Side-chain changes in a helical minibinder against flagellar FliJ

Target, the flagellar protein FliJ from Pseudomonadota: MSSLNSLTVAVDVASRKRDAARKVLQDALAAQQAARAQLDQLEDYARETESRWGMKADTAMQPEVMYHHYQFMNRLGHAASIQTGVVSDQAGRVENAQRALLEAELRLTSLRKVVDKRRHDLELQQMRRDQKQTDERAALQYRTASQGPQGQEY

Starting binder, 94 residues: HMTVEELELNIRENEPAVRLAKTFLALIDGAARGTRADAREAGAGNGPAQRYYRRKLRGLKRKAEGMIALIRELQASVREPKRALARERRRVAA

Folding the sequences together gives this model.
């Protein structure tokens, strides 16, 4: 009979776990968005840099200056490659967080349904007890009013 | 021998790249923190999950080390031209 209190505690624990899972997902989405934005900024910067050097390529430039440009572009490409890998890893983290939130929401919903059913059953049980007690009181009053070893019911 | 214009171009190209690479490193560090948190949530008794997260953390560590090396290269590409530019400006002004 203490199961309603235990179930209510379980709902509270499940609710807190669902809230924690929601925060994990929100953090993962924010991190993914930030990583994508930074990668886009680097790619935009690389395009701008290449465009500037494309305009200069029609002029006589020292081999040393052209060497520095190519090394710089290579370093940017390497940084972008590393960051692309990080963005890809973050997609997996978002997917895992989404699954965890769904599982926590389903568990919370299931536990709430159990609590609601238990409350309903207890209410019905109390109504039946109240009706039985009323019927027994009426029957006793009828018996005492008709007093006798044959006892009459109505 | 590089001109003032050539030195200014090198600096202009390298400085923003240093800032961007540092933000990438910060994002890699954040991903590692998230992965460590996931490992804690999975629990020490979950051997398969712990092996998965250790592998992922090793990969992130390699990425961070690569980015640190690139940041150092980019920083060097800024420092030397800045010194040369200062010298060249003093020479031209005299």

The site lay along the helices of FliJ. Its middle was largely hydrophobic, formed by Leu39, Leu42, Tyr45, Phe72, Ala79 and Ile82, with Gln38 and Arg75 at the edges. Trp53 and Val65 lay toward one end, and the charged Asp89 and Arg93 toward the other. The binder's first helix ran the length of this surface, while its second followed the stretch from Phe72 to Asp89.

All structures and outcomes here were computed, with each design judged on its predicted interface and none measured in an assay. Every mutation was made on the running best, which at first was the starting binder.

Changing lysine 63 to serine, in the binder's second helix, reduced predicted binding. Lys63 had rested against the target's Ile82 and Gly85 and formed a salt bridge with Asp89. The serine design could not be placed on FliJ with confidence. Serine has neither the long hydrocarbon stem nor the charge of lysine, and either loss may have mattered.

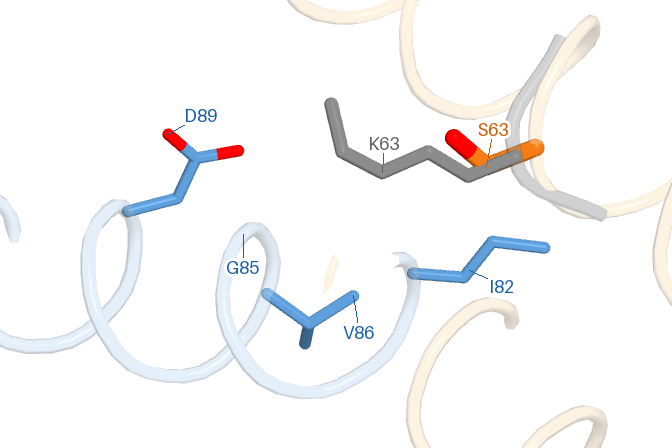
Lysine 63 (gray) to serine (orange), overlaid on the earlier pose, with target Ile82, Gly85, Val86 and Asp89 in blue. In every panel, a dashed line is a polar contact in that particular model; the text goes by what most predictions agree on, which may be fewer bonds.

The design that changed methionine 67 to phenylalanine scored below the running best. Met67, a turn further along the second helix, had lain against the target's Ala79 and Ile82. No reliable complex emerged with phenylalanine, perhaps because a rigid ring could not fit where a flexible chain had.

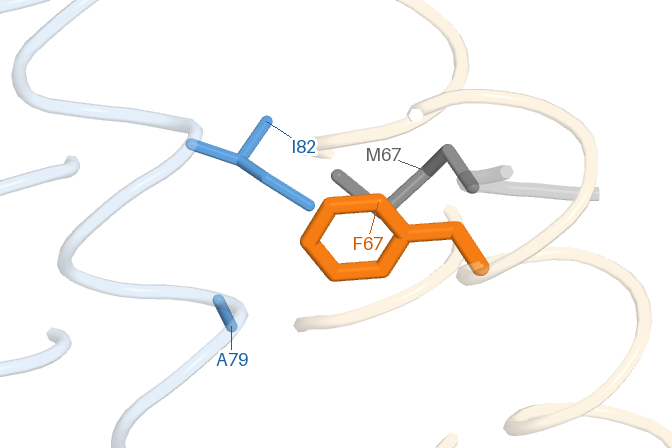
Methionine 67 to phenylalanine, with target Ala79 and Ile82.

Mutating methionine 67 to valine was predicted to be damaging. The binder's placement was again uncertain, leaving no new contacts to interpret. Valine is short, branches close to the backbone and is less suited to helices, so it may have failed to reach the target's Ala79 and Ile82.

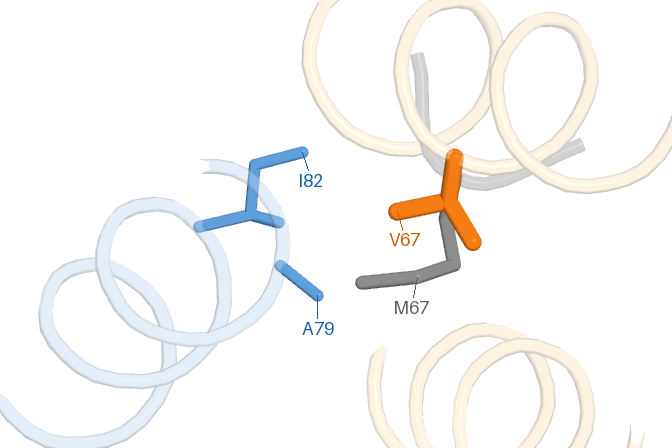
Methionine 67 to valine, with target Ala79 and Ile82.

With threonine 23 changed to leucine in the first helix, the binder was predicted to bind more weakly. Thr23 had made a hydrogen bond to the target's Gln38, and the leucine design had no dependable binding arrangement. A larger, nonpolar side chain may have been awkward beside this polar edge.

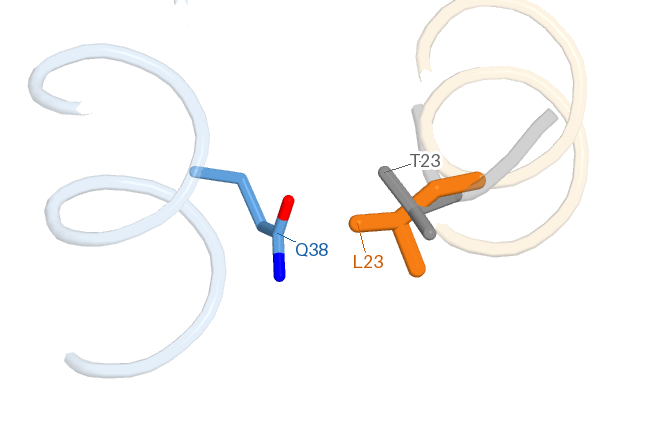
Threonine 23 to leucine, overlaid on the earlier pose, with target Gln38.

Changing glutamate 41 to arginine, in the first helix, greatly improved predicted binding. Glu41 had made no consistent contact with FliJ, whereas Arg41 leaned on the target's Val24. Elsewhere, the binder's Lys56 gained a salt bridge to the target's Asp89. The new arginine also sat near the target's Arg93, a pairing of like charges that would normally be unfavorable, so the added packing and salt bridge presumably outweighed it. This design became the running best, and Arg41 was carried forward.

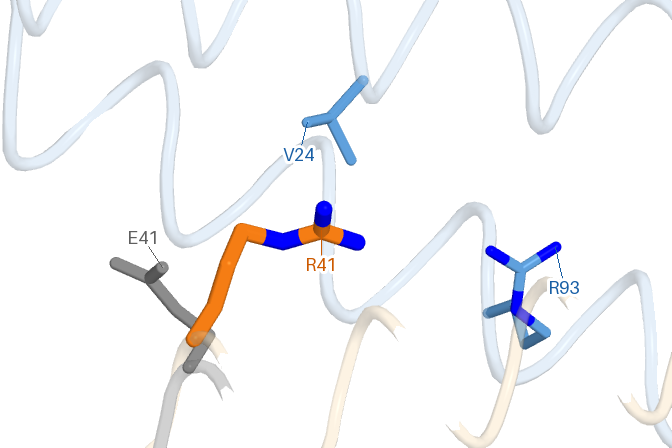
Glutamate 41 to arginine, with target Val24 and Arg93.

Mutation of serine 77 to valine, in the second helix, reduced predicted binding. Ser77 only grazed the target's Arg75 in the running best, and valine did the same. The losses were elsewhere: binder Glu73 stopped packing against Arg75, and binder His1 and Met2 let go of target Glu64 and Val65, respectively. Valine may have shifted how the helices sat, though its own contacts did not show why.

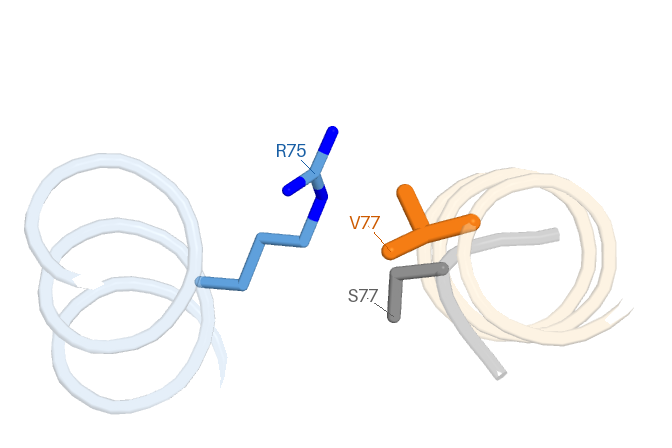
Serine 77 to valine, with target Arg75.

Changing asparagine 14 to aspartate left predicted binding essentially unchanged. This first-helix position traded packing against the target's Phe72 for a hydrogen bond to His68. Binder Glu6 and Leu9 gained packing, while binder His1 lost its backbone hydrogen bond to target Glu64 and binder Glu13 its salt bridge to target Arg52. The gains and losses appeared to balance, and Asn14 was kept.

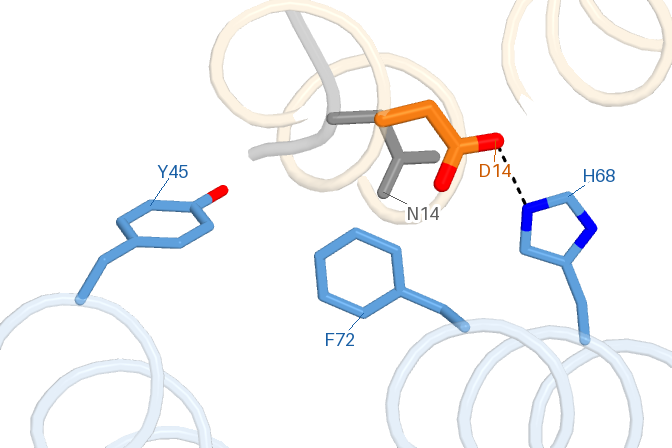
Asparagine 14 to aspartate, with target Tyr45, His68 and Phe72.

A change of glycine 34 to isoleucine scored far below the running best. Gly34, in the first helix, had used its backbone to hydrogen-bond with the target's Arg93. The isoleucine design gave no trustworthy complex. A bulky, branched side chain plausibly blocked the close approach that glycine allowed.

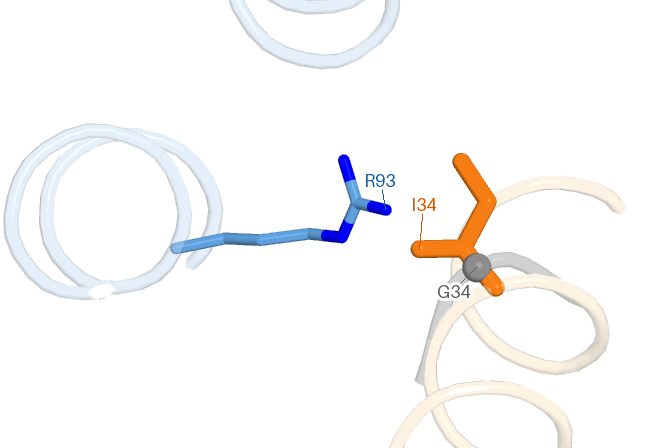
Glycine 34 to isoleucine, with target Arg93.

Mutating glycine 66 to phenylalanine, in the second helix, was predicted to be highly damaging. Gly66 had only brushed the target's Ile82, and with the ring present the binder's position became uncertain. Light contact at a glycine need not signal an empty pocket, and here there was probably too little room for an aromatic side chain.

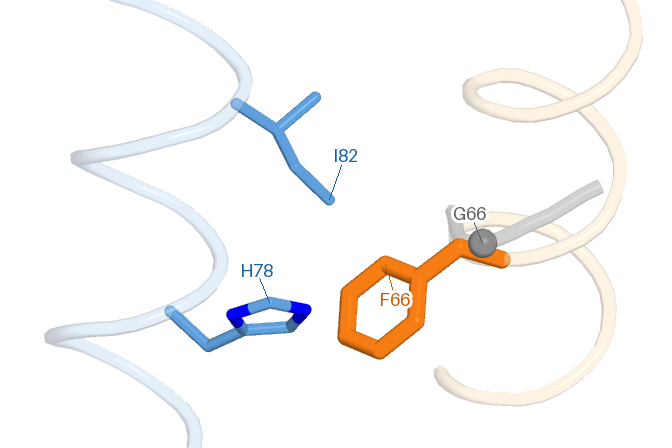
Glycine 66 to phenylalanine, with target His78 and Ile82.

The design that changed leucine 20 to asparagine was predicted to bind more weakly. From the first helix, Leu20 had spanned the target's Gln41, Leu42 and Tyr45, but asparagine reached only Leu42. The binder's Glu73 and Leu74 also lost some packing, although its Met2 and Glu6 gained some. A polar amide was likely a poor cover for this mostly hydrophobic patch.

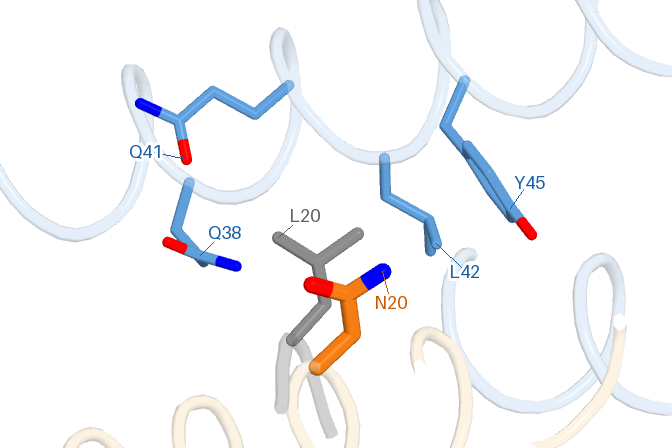
Leucine 20 to asparagine, with target Gln38, Gln41, Leu42 and Tyr45.

Changing arginine 87 to alanine was predicted to be tolerated, scoring about level with the running best. Neither side chain made lasting contact with FliJ from this position late in the second helix, which fits the lack of effect. The mutation was not carried forward.

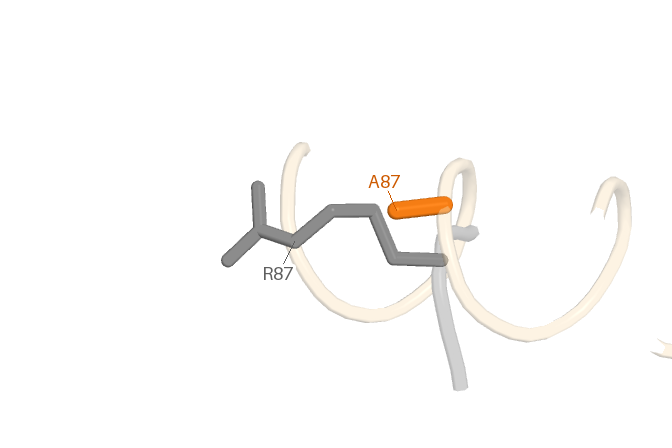
Arginine 87 to alanine, with no target residue near enough to be drawn.

When histidine 1 was changed to serine, predicted binding stayed about the same. His1, in the binder's opening loop, had made a backbone hydrogen bond to the target's Glu64, which serine only skimmed. Binder Met2, Glu6 and Leu9 picked up packing against target His68, Val65 and Trp53, respectively. This end of the binder seemed able to settle in several comparable ways, and His1 was retained.

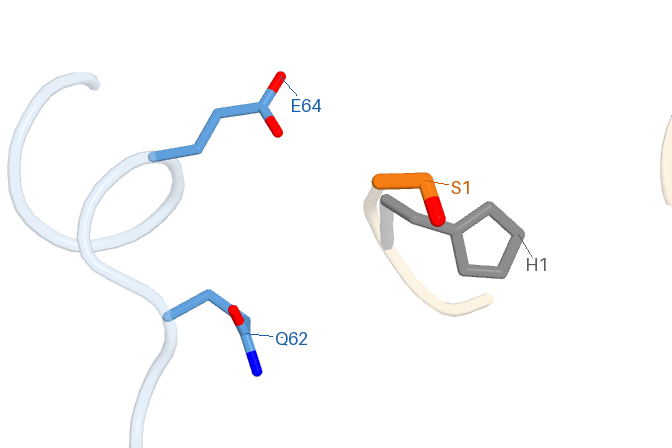
Histidine 1 to serine, with target Gln62 and Glu64.

The mutation of leucine 60 to valine scored about the same as the running best. Both residues, in the second helix, made only marginal contact with the target's Asp89, so shortening the side chain apparently gave up little. Leu60 stayed.

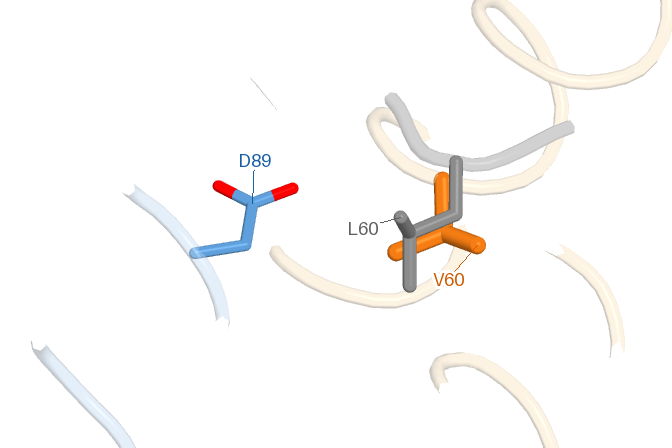
Leucine 60 to valine, with target Asp89.

Changing threonine 23 to glycine made no appreciable difference to predicted binding. In the running best, Thr23 packed against the target's Gln38. Glycine hardly reached it, but the binder's neighboring Phe24 gained a backbone hydrogen bond to Gln38, amid other shifts in packing. This suggests that leucine's earlier problem was added bulk more than the missing hydroxyl, although that design also lacked Arg41. Thr23 was kept.

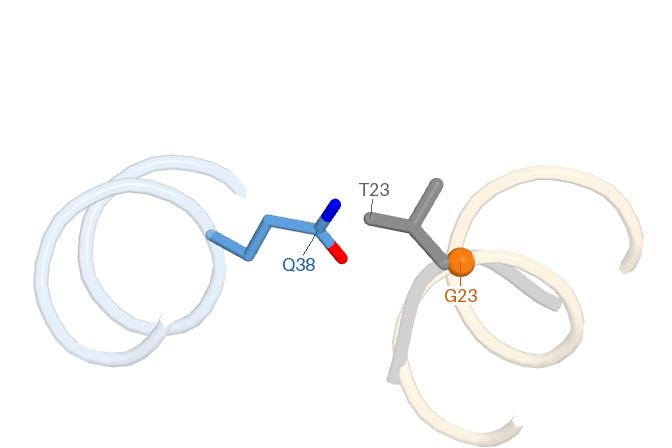
Threonine 23 to glycine, with target Gln38.

Mutating methionine 67 to leucine sharply reduced predicted binding. Leucine still lay against the target's Ala79 and Ile82, so the local contacts did not explain the drop. However, binder Thr23 lost its packing with target Gln38, and binder Leu70 with target Arg75. Together with the phenylalanine and valine results, this suggests that methionine's slim, unbranched shape helped both helices seat, and that hydrophobicity alone was not enough.

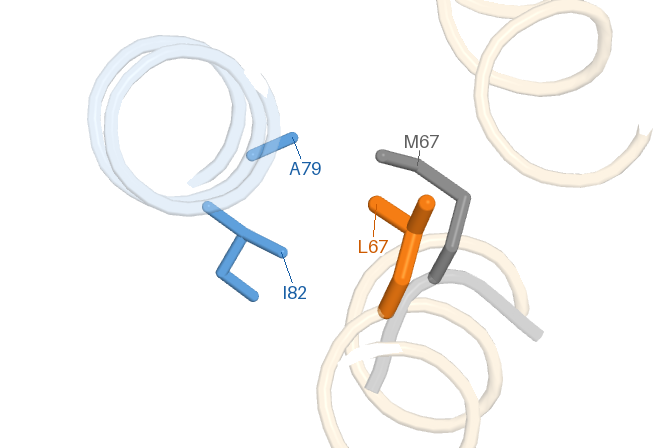
Methionine 67 to leucine, with target Ala79 and Ile82.

With aspartate 38 changed to glutamine, the design was predicted to bind far more weakly. Asp38, in the first helix, had formed a salt bridge with the target's Arg93, and the glutamine design could not be positioned reliably. Glutamine can form hydrogen bonds but carries no charge. An acid may have been especially useful here because the binder's Arg41 also lay near Arg93.

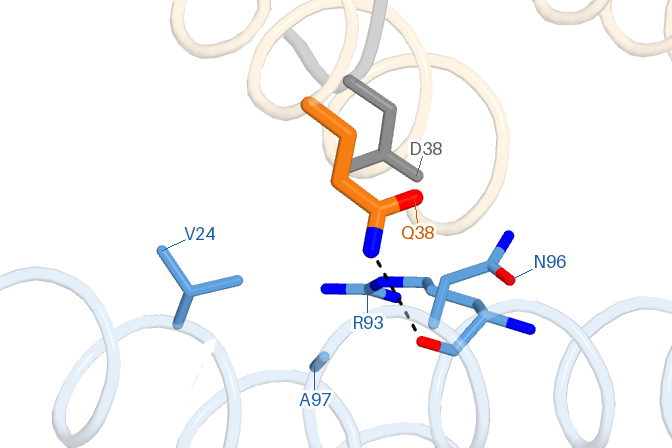
Aspartate 38 to glutamine, with target Val24, Arg93, Asn96 and Ala97.

A change of alanine 17 to tyrosine left predicted binding roughly unchanged. Ala17, in the first helix, had touched the target's Phe72. Tyrosine packed against target Tyr45, Phe72, Met73 and Leu76, and hydrogen-bonded to Thr49 and the backbone of Tyr45 and Ala46. Binder Glu6 and Leu9 gained packing too, while binder Leu74 came away from target Arg75. The contacts do not explain why so much added interaction brought no benefit. Ala17 remained.

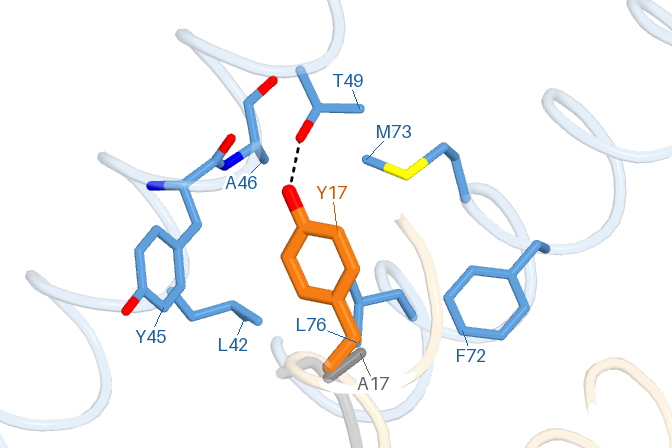
Alanine 17 to tyrosine, with target Leu42, Tyr45, Ala46, Thr49, Phe72, Met73 and Leu76.

Changing leucine 74 to phenylalanine, in the second helix, was predicted to be advantageous. Leu74 had rested on the target's Phe72 and Arg75, and the ring kept both contacts while extending to Leu76. Binder Glu6, Leu9 and Glu13 gained packing against target Val65, Trp53 and Phe72, respectively, though Glu13 lost its salt bridge to target Arg52. The broader side chain probably filled this hydrophobic patch more completely, and the design became the running best.

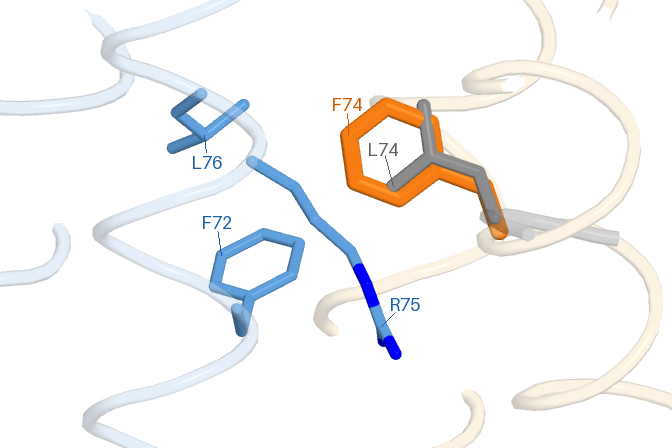
Leucine 74 to phenylalanine, with target Phe72, Arg75 and Leu76.

The best design overall combined glutamate 41 to arginine with leucine 74 to phenylalanine. It scored far above the starting binder, and its interface was predicted with confidence.

Final binder: HMTVEELELNIRENEPAVRLAKTFLALIDGAARGTRADARRAGAGNGPAQRYYRRKLRGLKRKAEGMIALIREFQASVREPKRALARERRRVAA

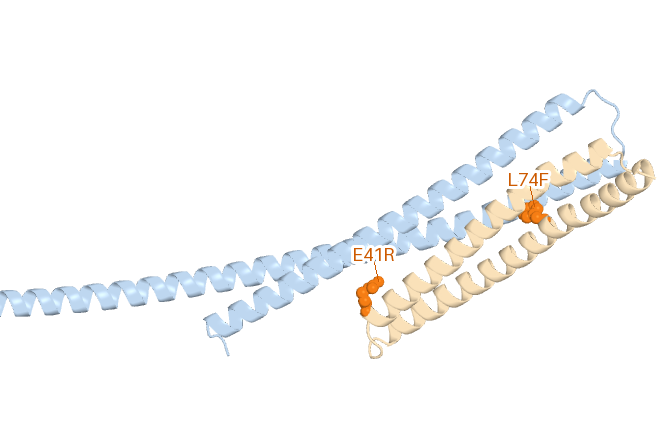
The final complex, with FliJ in pale blue, the binder in pale orange, and the side chains of binder Arg41 and Phe74 as orange spheres.

The predictions favored a binder that covers the middle of the FliJ site with closely fitted hydrophobic side chains: leucine at binder position 20 against target Leu42 and Tyr45, methionine at 67 against Ala79 and Ile82, and phenylalanine at 74 against Phe72, Arg75 and Leu76. The binder's Phe24, Leu27, Ile28 and Leu70 completed that face, while its Glu13 and Glu73 engaged target Trp53 and Arg75, though none of these was varied. At the charged end, the predictions favored an acid at binder position 38 for target Arg93, lysine at 63 for Asp89, and arginine over glutamate at 41 beside Val24.

The changes to avoid, on these predictions, were bulky replacements for binder Gly34 and Gly66, leucine at 23, valine at 77, a small polar residue at 20, branched or aromatic substitutes for Met67, and loss of the charge at 38 or 63. Binder positions 1, 14, 17, 60 and 87 each accepted the substitution tried, as did 23 with glycine, without a clear gain in predicted binding.